A binder for this site on a PIN domain-containing protein from Alcaligenaceae had to cover a mostly helical surface of mixed chemistry. Leucine, methionine and proline offered greasy patches, but they lay among charged side chains and backbone groups that are costly to bury without a partner.

Target sequence: MVSDSSSTGAPVPAALAAARRAPHYLVLDACVLMSSILRPLLLDVADAGFFRPIWSARIGQEWRRNAARIWAVAPEQLDAQWADMTARFPDADPGDLSAYEAGLRYSDEKDWHVIAAGLASRARSTSQMTPEVRVLTWNLKDFNKGELKRQGLTAWDPDRQLSAWLEQSPEPMLPLLMTVRTHALARGRDEPVAQTLKRERLFRCGRLLATMEGVAA

Starting binder, an 88-residue miniprotein: MKKSSREKRRKLLRQIFRLMLKLYQATSPEFVKYVGELELLIKEFDDASAKGNDDDDDEDDERYATFVKDFREALKASKKAFKKRKKK

Backbone model:
Amino acid sequence: MVSDSSSTGAPVPAALAAARRAPHYLVLDACVLMSSILRPLLLDVADAGFFRPIWSARIGQEWRRNAARIWAVAPEQLDAQWADMTARFPDADPGDLSAYEAGLRYSDEKDWHVIAAGLASRARSTSQMTPEVRVLTWNLKDFNKGELKRQGLTAWDPDRQLSAWLEQSPEPMLPLLMTVRTHALARGRDEPVAQTLKRERLFRCGRLLATMEGVAA
Amino acid sequence: MKKSSREKRRKLLRQIFRLMLKLYQATSPEFVKYVGELELLIKEFDDASAKGNDDDDDEDDERYATFVKDFREALKASKKAFKKRKKK
């Protein structure tokens, strides 16, 4: 199916889908998915064609377990939310990870499955160009840089990643970042987007926006 | 004529972009004000684009029209969310 991105219908720019390079796969660690602001933002950015989200059954289980404890919501609601996410991104789960954990040693063992999801997604990709694969996590210390480099992977935090996209592609990224206000309002927070970005630990992204405003003025 | 129309669209895009950047720092009163101003600028951009000649369209003009369209949709979502907040 060609040009199927037209069915996304989102308020995000369609022009980005046409300007593709090598595909960019981001493994979304469970801690990144916990935020009710950052999660929907990243998924909208993925719909805009910036990256393919990668996760796994294990990431979904960790997300649901943590959310049940922290948010005190019914497990059935969390199962439904996860199902909706997987239906939205049916190619995000690469399947069985066991073959890809075997060579890992130096990163935290509880996070090996996150790295393995990246490796499996690259190995099983049908893309004409080899995907660039990155782990997106707040817990960078849990991922050994040398081990990731040997596997051809990187790990970034969400602030670095969003800032890079904003710097490289401000025209499609600015409308996407406006949705942060919508999500904050839905959570009862009536504050400037800049304040929500700070609360979400998106400090570089917020400073870049402020710099862009100063230069435009 | 053609040059004048293209120049008008570019000027409007700069104004839209500049004002949009202010939204990220805006408090609620400022946000409402800037959204109103942006809606007027976007309508003016749409009107200027509708009068354009198809022979003069290029990829940059199409890209900018797409940007304005996407931004308009994001503004609509934000206004809707803002109105729901007032009811609570």

In the starting model, the binder's helix 1 lay against target Leu174, Met178 and Met212. Helix 2 met target Arg181 and Asp190, and helix 3 ran from target Glu171 past Pro175 to Leu185. All structures and binding outcomes here were predicted by computer, and none was measured. Each step made one or more replacements in the working design, the best binder up to that point.

## Step 1: Position 78

The S78I variant was predicted to bind the target better. In helix 3 of the binder, Ser78 had formed a hydrogen bond with target Thr182. Isoleucine gave that up and rested against target Met178 and Arg181, while binder Ala74 lost touch with Met178. Covering the methionine and the arginine's hydrocarbon stem was probably worth more than the polar bond. S78I entered the working design.

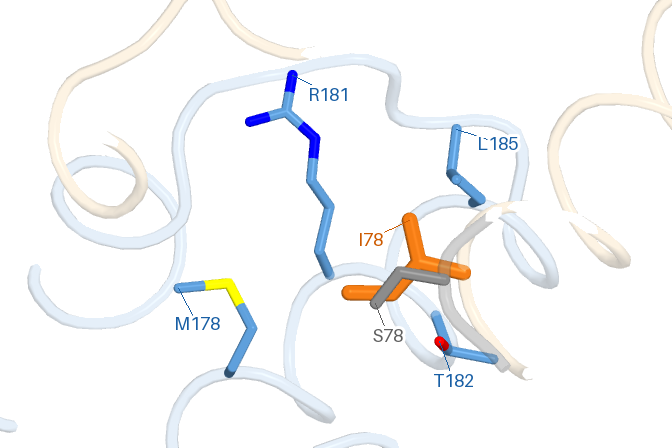
S78I beside target Met178, Arg181, Thr182 and Leu185, with the old side chain gray, the new one orange and target residues blue. Here and below, any dashes link polar atoms that lie close in one sampled model; the discussion ignores those that don't recur across predictions.

## Step 2: Position 26

Variant A26F showed a large loss in predicted affinity. This residue, in the loop after the binder's first helix, bonded to target Arg181 through its backbone both before and after. The ring found no partner on the target, although binder Phe82 gained contact with Arg181. These contacts did not explain the loss, and Ala26 stayed.

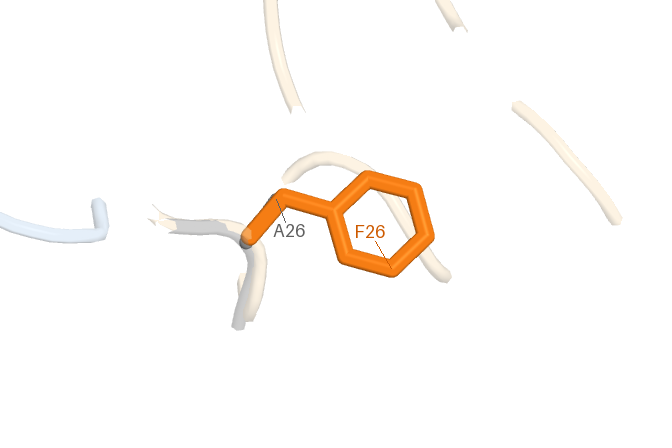
A26F, with no target residue near enough to be drawn.

## Step 3: Position 74

The modelled binding of A74I was about equal to that of the working design. Ala74 in helix 3 touched target Pro175, and isoleucine extended that reach to Met178 and Thr179. Touching more of the target was evidently not enough to improve the prediction, and alanine was retained.

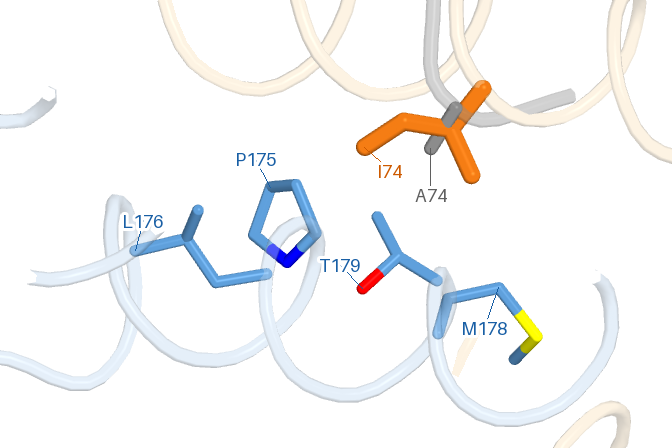
A74I with target Pro175, Leu176, Met178 and Thr179.

## Step 4: Position 23

With L23I, computed affinity was sharply lowered. Either isomer sat against target Met178 from helix 1, and binder Ala74 even regained contact with that methionine, so the contacts gave no clear cause. Isoleucine branches closer to the backbone than leucine does, which may have strained the helix or the local fit. Leu23 stayed.

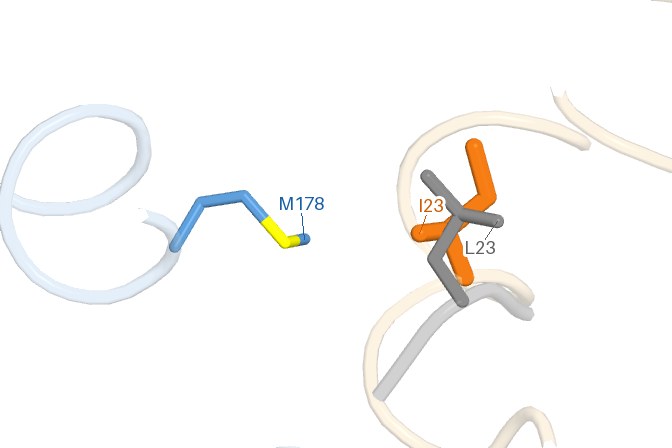
L23I next to target Met178.

## Step 5: Position 71

F71D left the binder's predicted hold on the target tighter. Phe71 in helix 3 had covered target Pro175 and Met178, whereas aspartate only grazed Pro175, and the binder shifted. In helix 1, Phe17 gained target Pro170 and Glu171, and Met20 gained Pro175. Binder Tyr24 left target Leu174 and Leu177, losing its hydrogen bond to the Leu174 backbone.

Since aspartate contributed so little contact, the gain plausibly came from removing a bulky ring and letting helix 1 settle differently. F71D was carried forward.

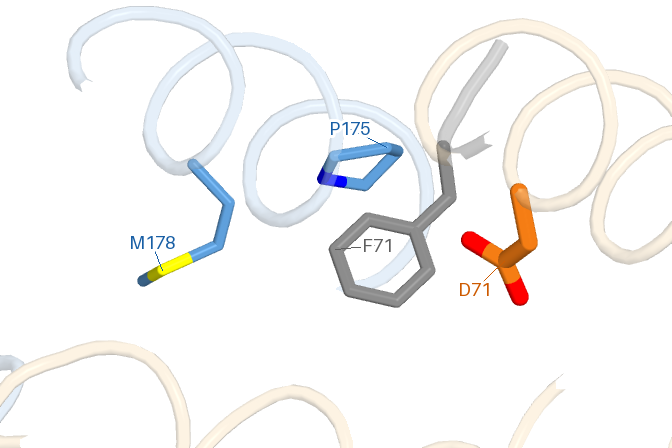
F71D with target Pro175 and Met178.

## Step 6: Positions 70, 71 and 85

The D70L/D71T/R85Y variant appeared to have higher affinity in the prediction. All three replacements lay in helix 3. Binder Asp70 had only brushed target Pro175, but leucine lay against both Pro172 and Pro175, a natural match for their nonpolar rings. Thr71 remained as marginal as Asp71, and binder Phe67 gained Pro175.

Farther along, Tyr85 gave up the arginine's salt bridge to target Asp190, but still touched that residue and Leu185 and added Gly188. Broader nonpolar coverage may have helped, though no single replacement could be credited. All three joined the working design.

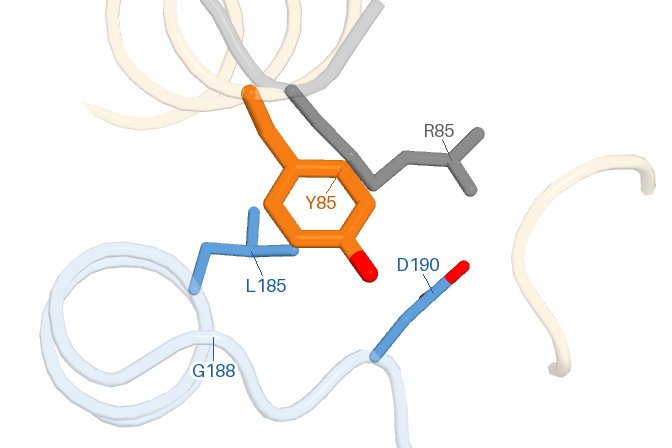
R85Y with target Leu185, Gly188 and Asp190.

## Step 7: Position 24

The Y24V variant was expected to bind about as well as the working design. Tyr24 in helix 1 had touched target Met178, Val193, Ala194, Gly206, Leu209 and Ala210, and bonded to the Gly206 backbone. Valine kept Met178, Ala194 and Leu209, along with the backbone-to-backbone hydrogen bonds to Val193 and Ala194.

Elsewhere, binder Ile78 picked up target Met178, and binder Gln25 lost its bond to target Glu213. The preserved backbone pairing may have mattered more than the ring. Tyr24 was retained.

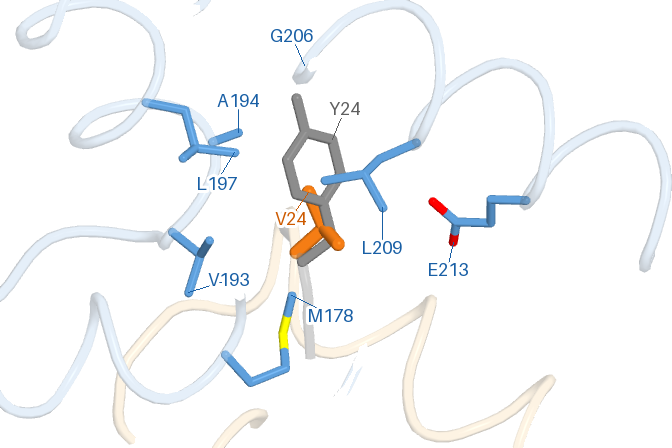
Y24V among target Met178, Val193, Ala194, Gly206 and Leu209.

## Step 8: Positions 24, 25 and 31

Variant Y24V/Q25Y/F31L showed essentially no change in predicted affinity. Binder Val24 again kept the backbone pairing. Next to it, Tyr25 traded glutamine's hydrogen bond with target Glu213 for packing against Ala194 and Glu213 and a bond to the Ala210 backbone. In helix 2, Leu31 met target Arg181 as phenylalanine had, while the contacts of binder Ile78 and Phe82 rearranged. With no net benefit, the set was dropped.

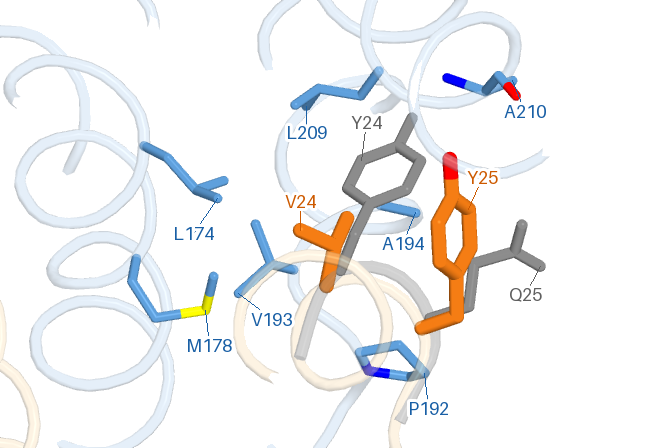
Y24V and Q25Y near target Met178, Val193, Ala194 and Ala210.

## Step 9: Position 67

The modelled binding of F67L was weaker than that of the working design. Both side chains reached target Glu171 and Pro175 from helix 3, but the variant lost the bond between binder Gln25 and target Glu213. That bond had also disappeared without penalty in step 7, so a likelier reason was that a flat aromatic face suited the proline better. Phe67 stayed.

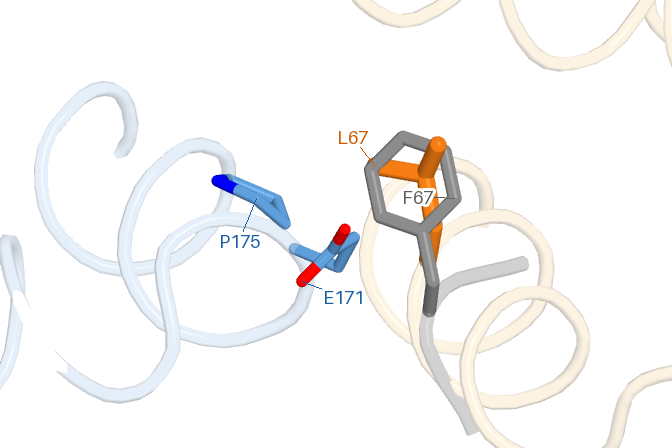
F67L against target Glu171 and Pro175.

## Step 10: Position 66

With T66E, computed affinity was neither raised nor lowered appreciably. Thr66 in helix 3 had no lasting contact with the target, and glutamate merely skimmed target Ala48, which offered no complementary charge. The replacement was not kept.

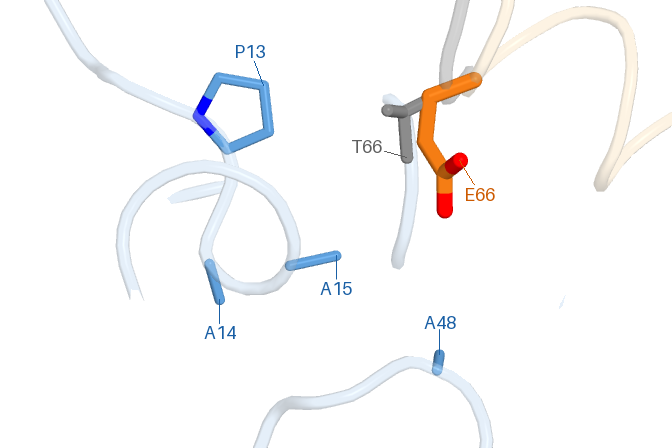
T66E near target Pro13, Ala14, Ala15 and Ala48.

## Step 11: Positions 21, 23 and 28

L21H/L23I/S28D left the predicted hold looser. In helix 1, Leu21 had nestled against target Leu174, Met212 and Glu213. Histidine abandoned these for Ala210, bonding to its backbone, while Ile23 still touched target Met178. In helix 2, Ser28 had formed hydrogen bonds with target Arg181 and Asp190, and aspartate instead put a negative charge close to Asp190.

The binder shifted, and its Phe17 left target Pro170 and Glu171. Lost packing and charge repulsion were both plausible causes, but L23I had been damaging alone, so the blame could not be divided. None was kept.

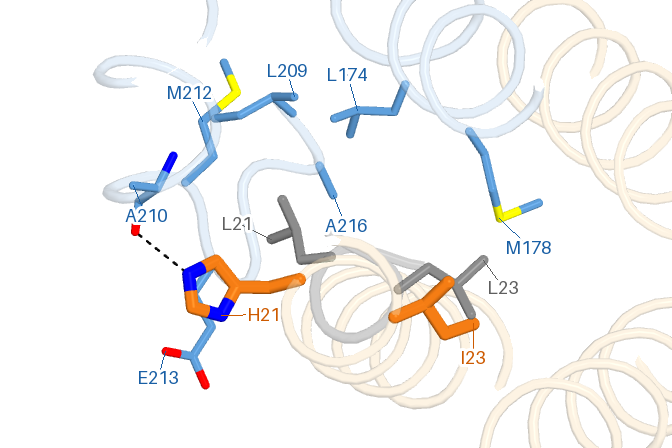
L21H and L23I with target Leu174, Met178, Ala210, Met212 and Glu213.

## Step 12: Position 21

The L21I variant seemed to have lower affinity in the prediction. Isoleucine touched the same target residues as leucine, namely Leu174, Met212 and Glu213, so lost partners could not account for the result. This helix 1 position probably depended on side-chain shape as well as greasiness. Leu21 stayed.

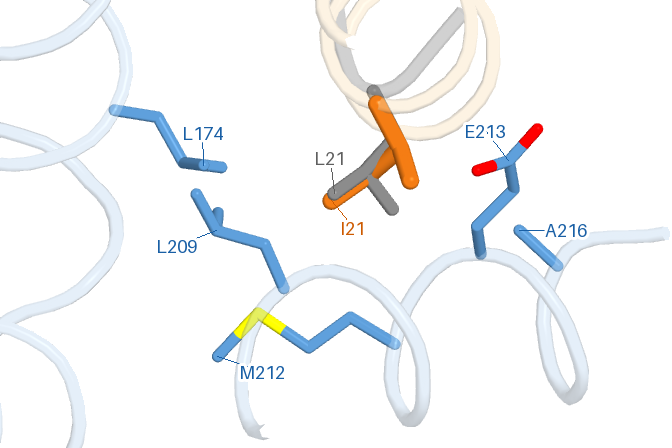
L21I with target Leu174, Leu209, Met212, Glu213 and Ala216.

## Step 13: Position 44

The E44Q variant was predicted to bind about as well as the working design. Neither side chain made a persistent contact with the target from this helix 2 position, which probably explained why removing the charge mattered little. Glu44 was retained.

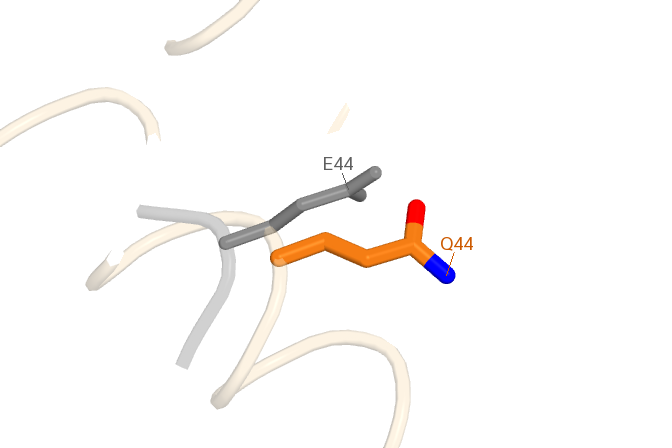
E44Q, with no target residue close enough to appear.

## Step 14: Positions 17, 25 and 88

Variant F17E/Q25F/K88F showed a loss in predicted affinity. Phe17 in helix 1 had spanned target Pro170, Glu171, Leu174 and Met212. Glutamate surrendered that packing and brought a like charge near Glu171. Binder Phe25 lost glutamine's hydrogen bond but lay against target Ala194, Leu209, Ala210 and Glu213, as binder Tyr24 moved from Ala194 and Gly206 toward Leu174 and Leu177.

At the binder's tail, Lys88 had brushed target Ala186, and phenylalanine found no stable partner. F17E was the most chemically plausible cause, but it was not tested alone. The set was discarded.

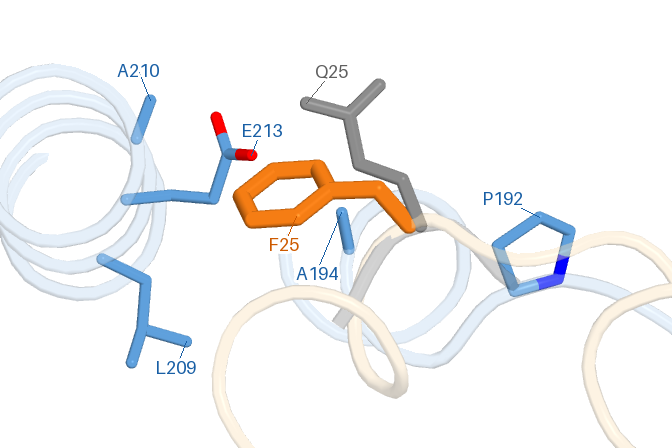
Q25F with target Pro192, Ala194, Leu209, Ala210 and Glu213.

## Step 15: Position 59

The modelled binding of E59L roughly matched that of the working design. Glu59 in helix 3 had no regular partner on the target, while leucine reached target Val12. This nonpolar contact outside the main site apparently added little, and it was not adopted.

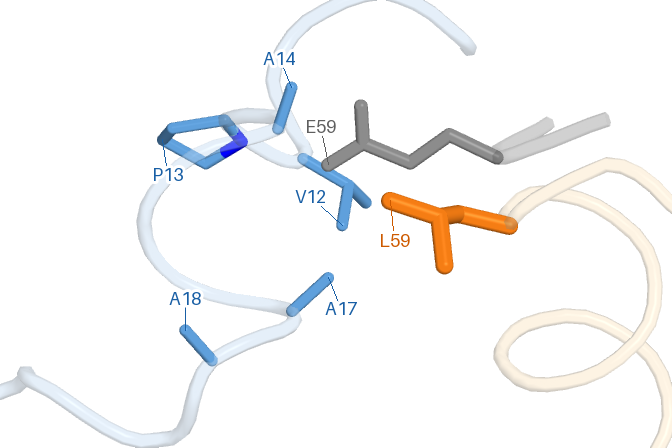
E59L near target Val12, Pro13 and Ala14.

## Step 16: Position 78

With I78P, computed affinity was lowered. In the working design, binder Ile78 now rested on target Thr182, which proline hardly reached. Binder Ala77 took over from Ala81 against Thr182, Tyr85 lost target Leu185, and Gln25 lost its bond to target Glu213. Proline lacks the amide hydrogen needed for helical bonding, so it may have distorted this stretch of helix 3. Ile78 stayed.

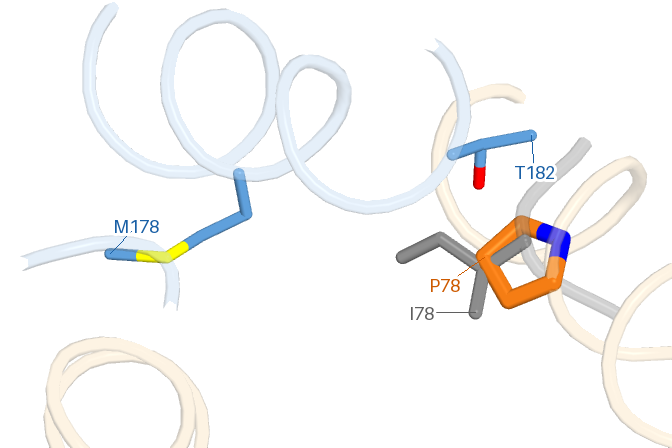
I78P with target Met178 and Thr182.

## Step 17: Positions 23, 24 and 26

L23M/Y24M/A26E left the predicted hold much as it was. Binder Met23 still met target Met178. Met24 lost the tyrosine's bond to target Gly206 and lay against Leu174, Leu177, Met178 and Val193, preserving the backbone pairing with Val193 and Ala194. In the loop, Glu26 kept the backbone bond to target Arg181, and Thr27 gained target Pro192.

At least in this combination, positions 23 and 26 tolerated flexible side chains, in contrast to the isoleucine and phenylalanine tried earlier. The set was not carried forward.

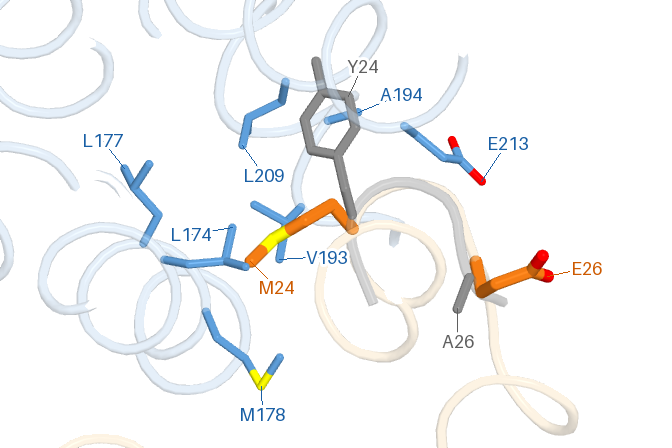
Y24M and A26E with target Leu174, Leu177, Met178, Val193 and Ala194.

## Step 18: Position 62

The E62W variant appeared to have about the same affinity in the prediction. Glu62 in helix 3 had made no consistent contact, and tryptophan reached target Leu16. Even a large ring seemed to gain little at this outlying spot, so Glu62 remained.

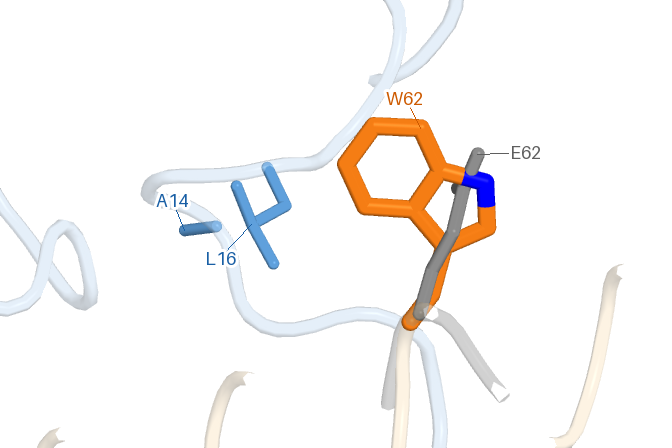
E62W near target Ala14 and Leu16.

## What the target wanted

The best design overall came from step 6 and carried D70L/F71T/S78I/R85Y relative to the start. It was predicted to bind far better than the starting binder, with a confidently modelled interface.

Final binder: MKKSSREKRRKLLRQIFRLMLKLYQATSPEFVKYVGELELLIKEFDDASAKGNDDDDDEDDERYATFVKLTREALKAIKKAFKKYKKK

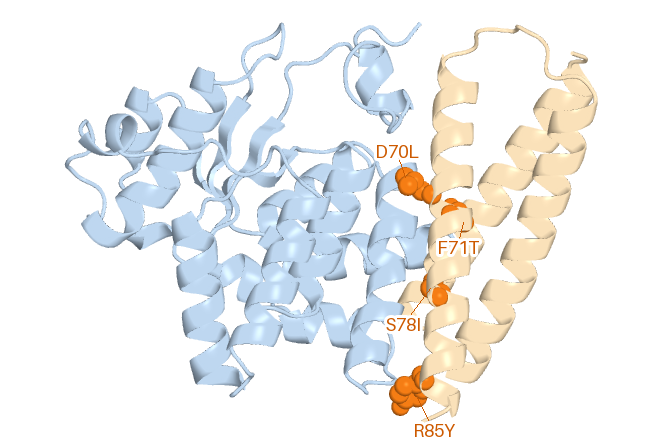
The whole final complex, with the target pale blue, the binder pale orange and the side chains that differ from the start as orange spheres.

The predictions favored well-fitted nonpolar side chains. On the binder's helix 1, that meant Phe17 and Leu21 over target Leu174 and Met212, with Met20 and Leu23 against Met178. On helix 3, it meant an aromatic residue at 67 and a small one at 71 beside target Pro175, and isoleucine at 78 near Thr182. Leu70 over the target's prolines and Tyr85 against its Leu185 were favored as part of a set.

The polar contacts that persisted were largely backbone bonds, from binder position 24 to target Val193 and Ala194 and from position 26 to Arg181, with the small hydroxyl side chain of binder Ser28 bridging Arg181 and Asp190. The side chain at 24 could vary, and extra bulk at 59, 62 or 74 brought no predicted benefit.

The models argued against isoleucine at binder position 21 or 23, phenylalanine at 26 or 71, leucine at 67 and proline at 78. With less certainty, because they were tried only in combinations, they also disfavored acidic residues at 17 and 28, facing the target's Glu171 and Asp190.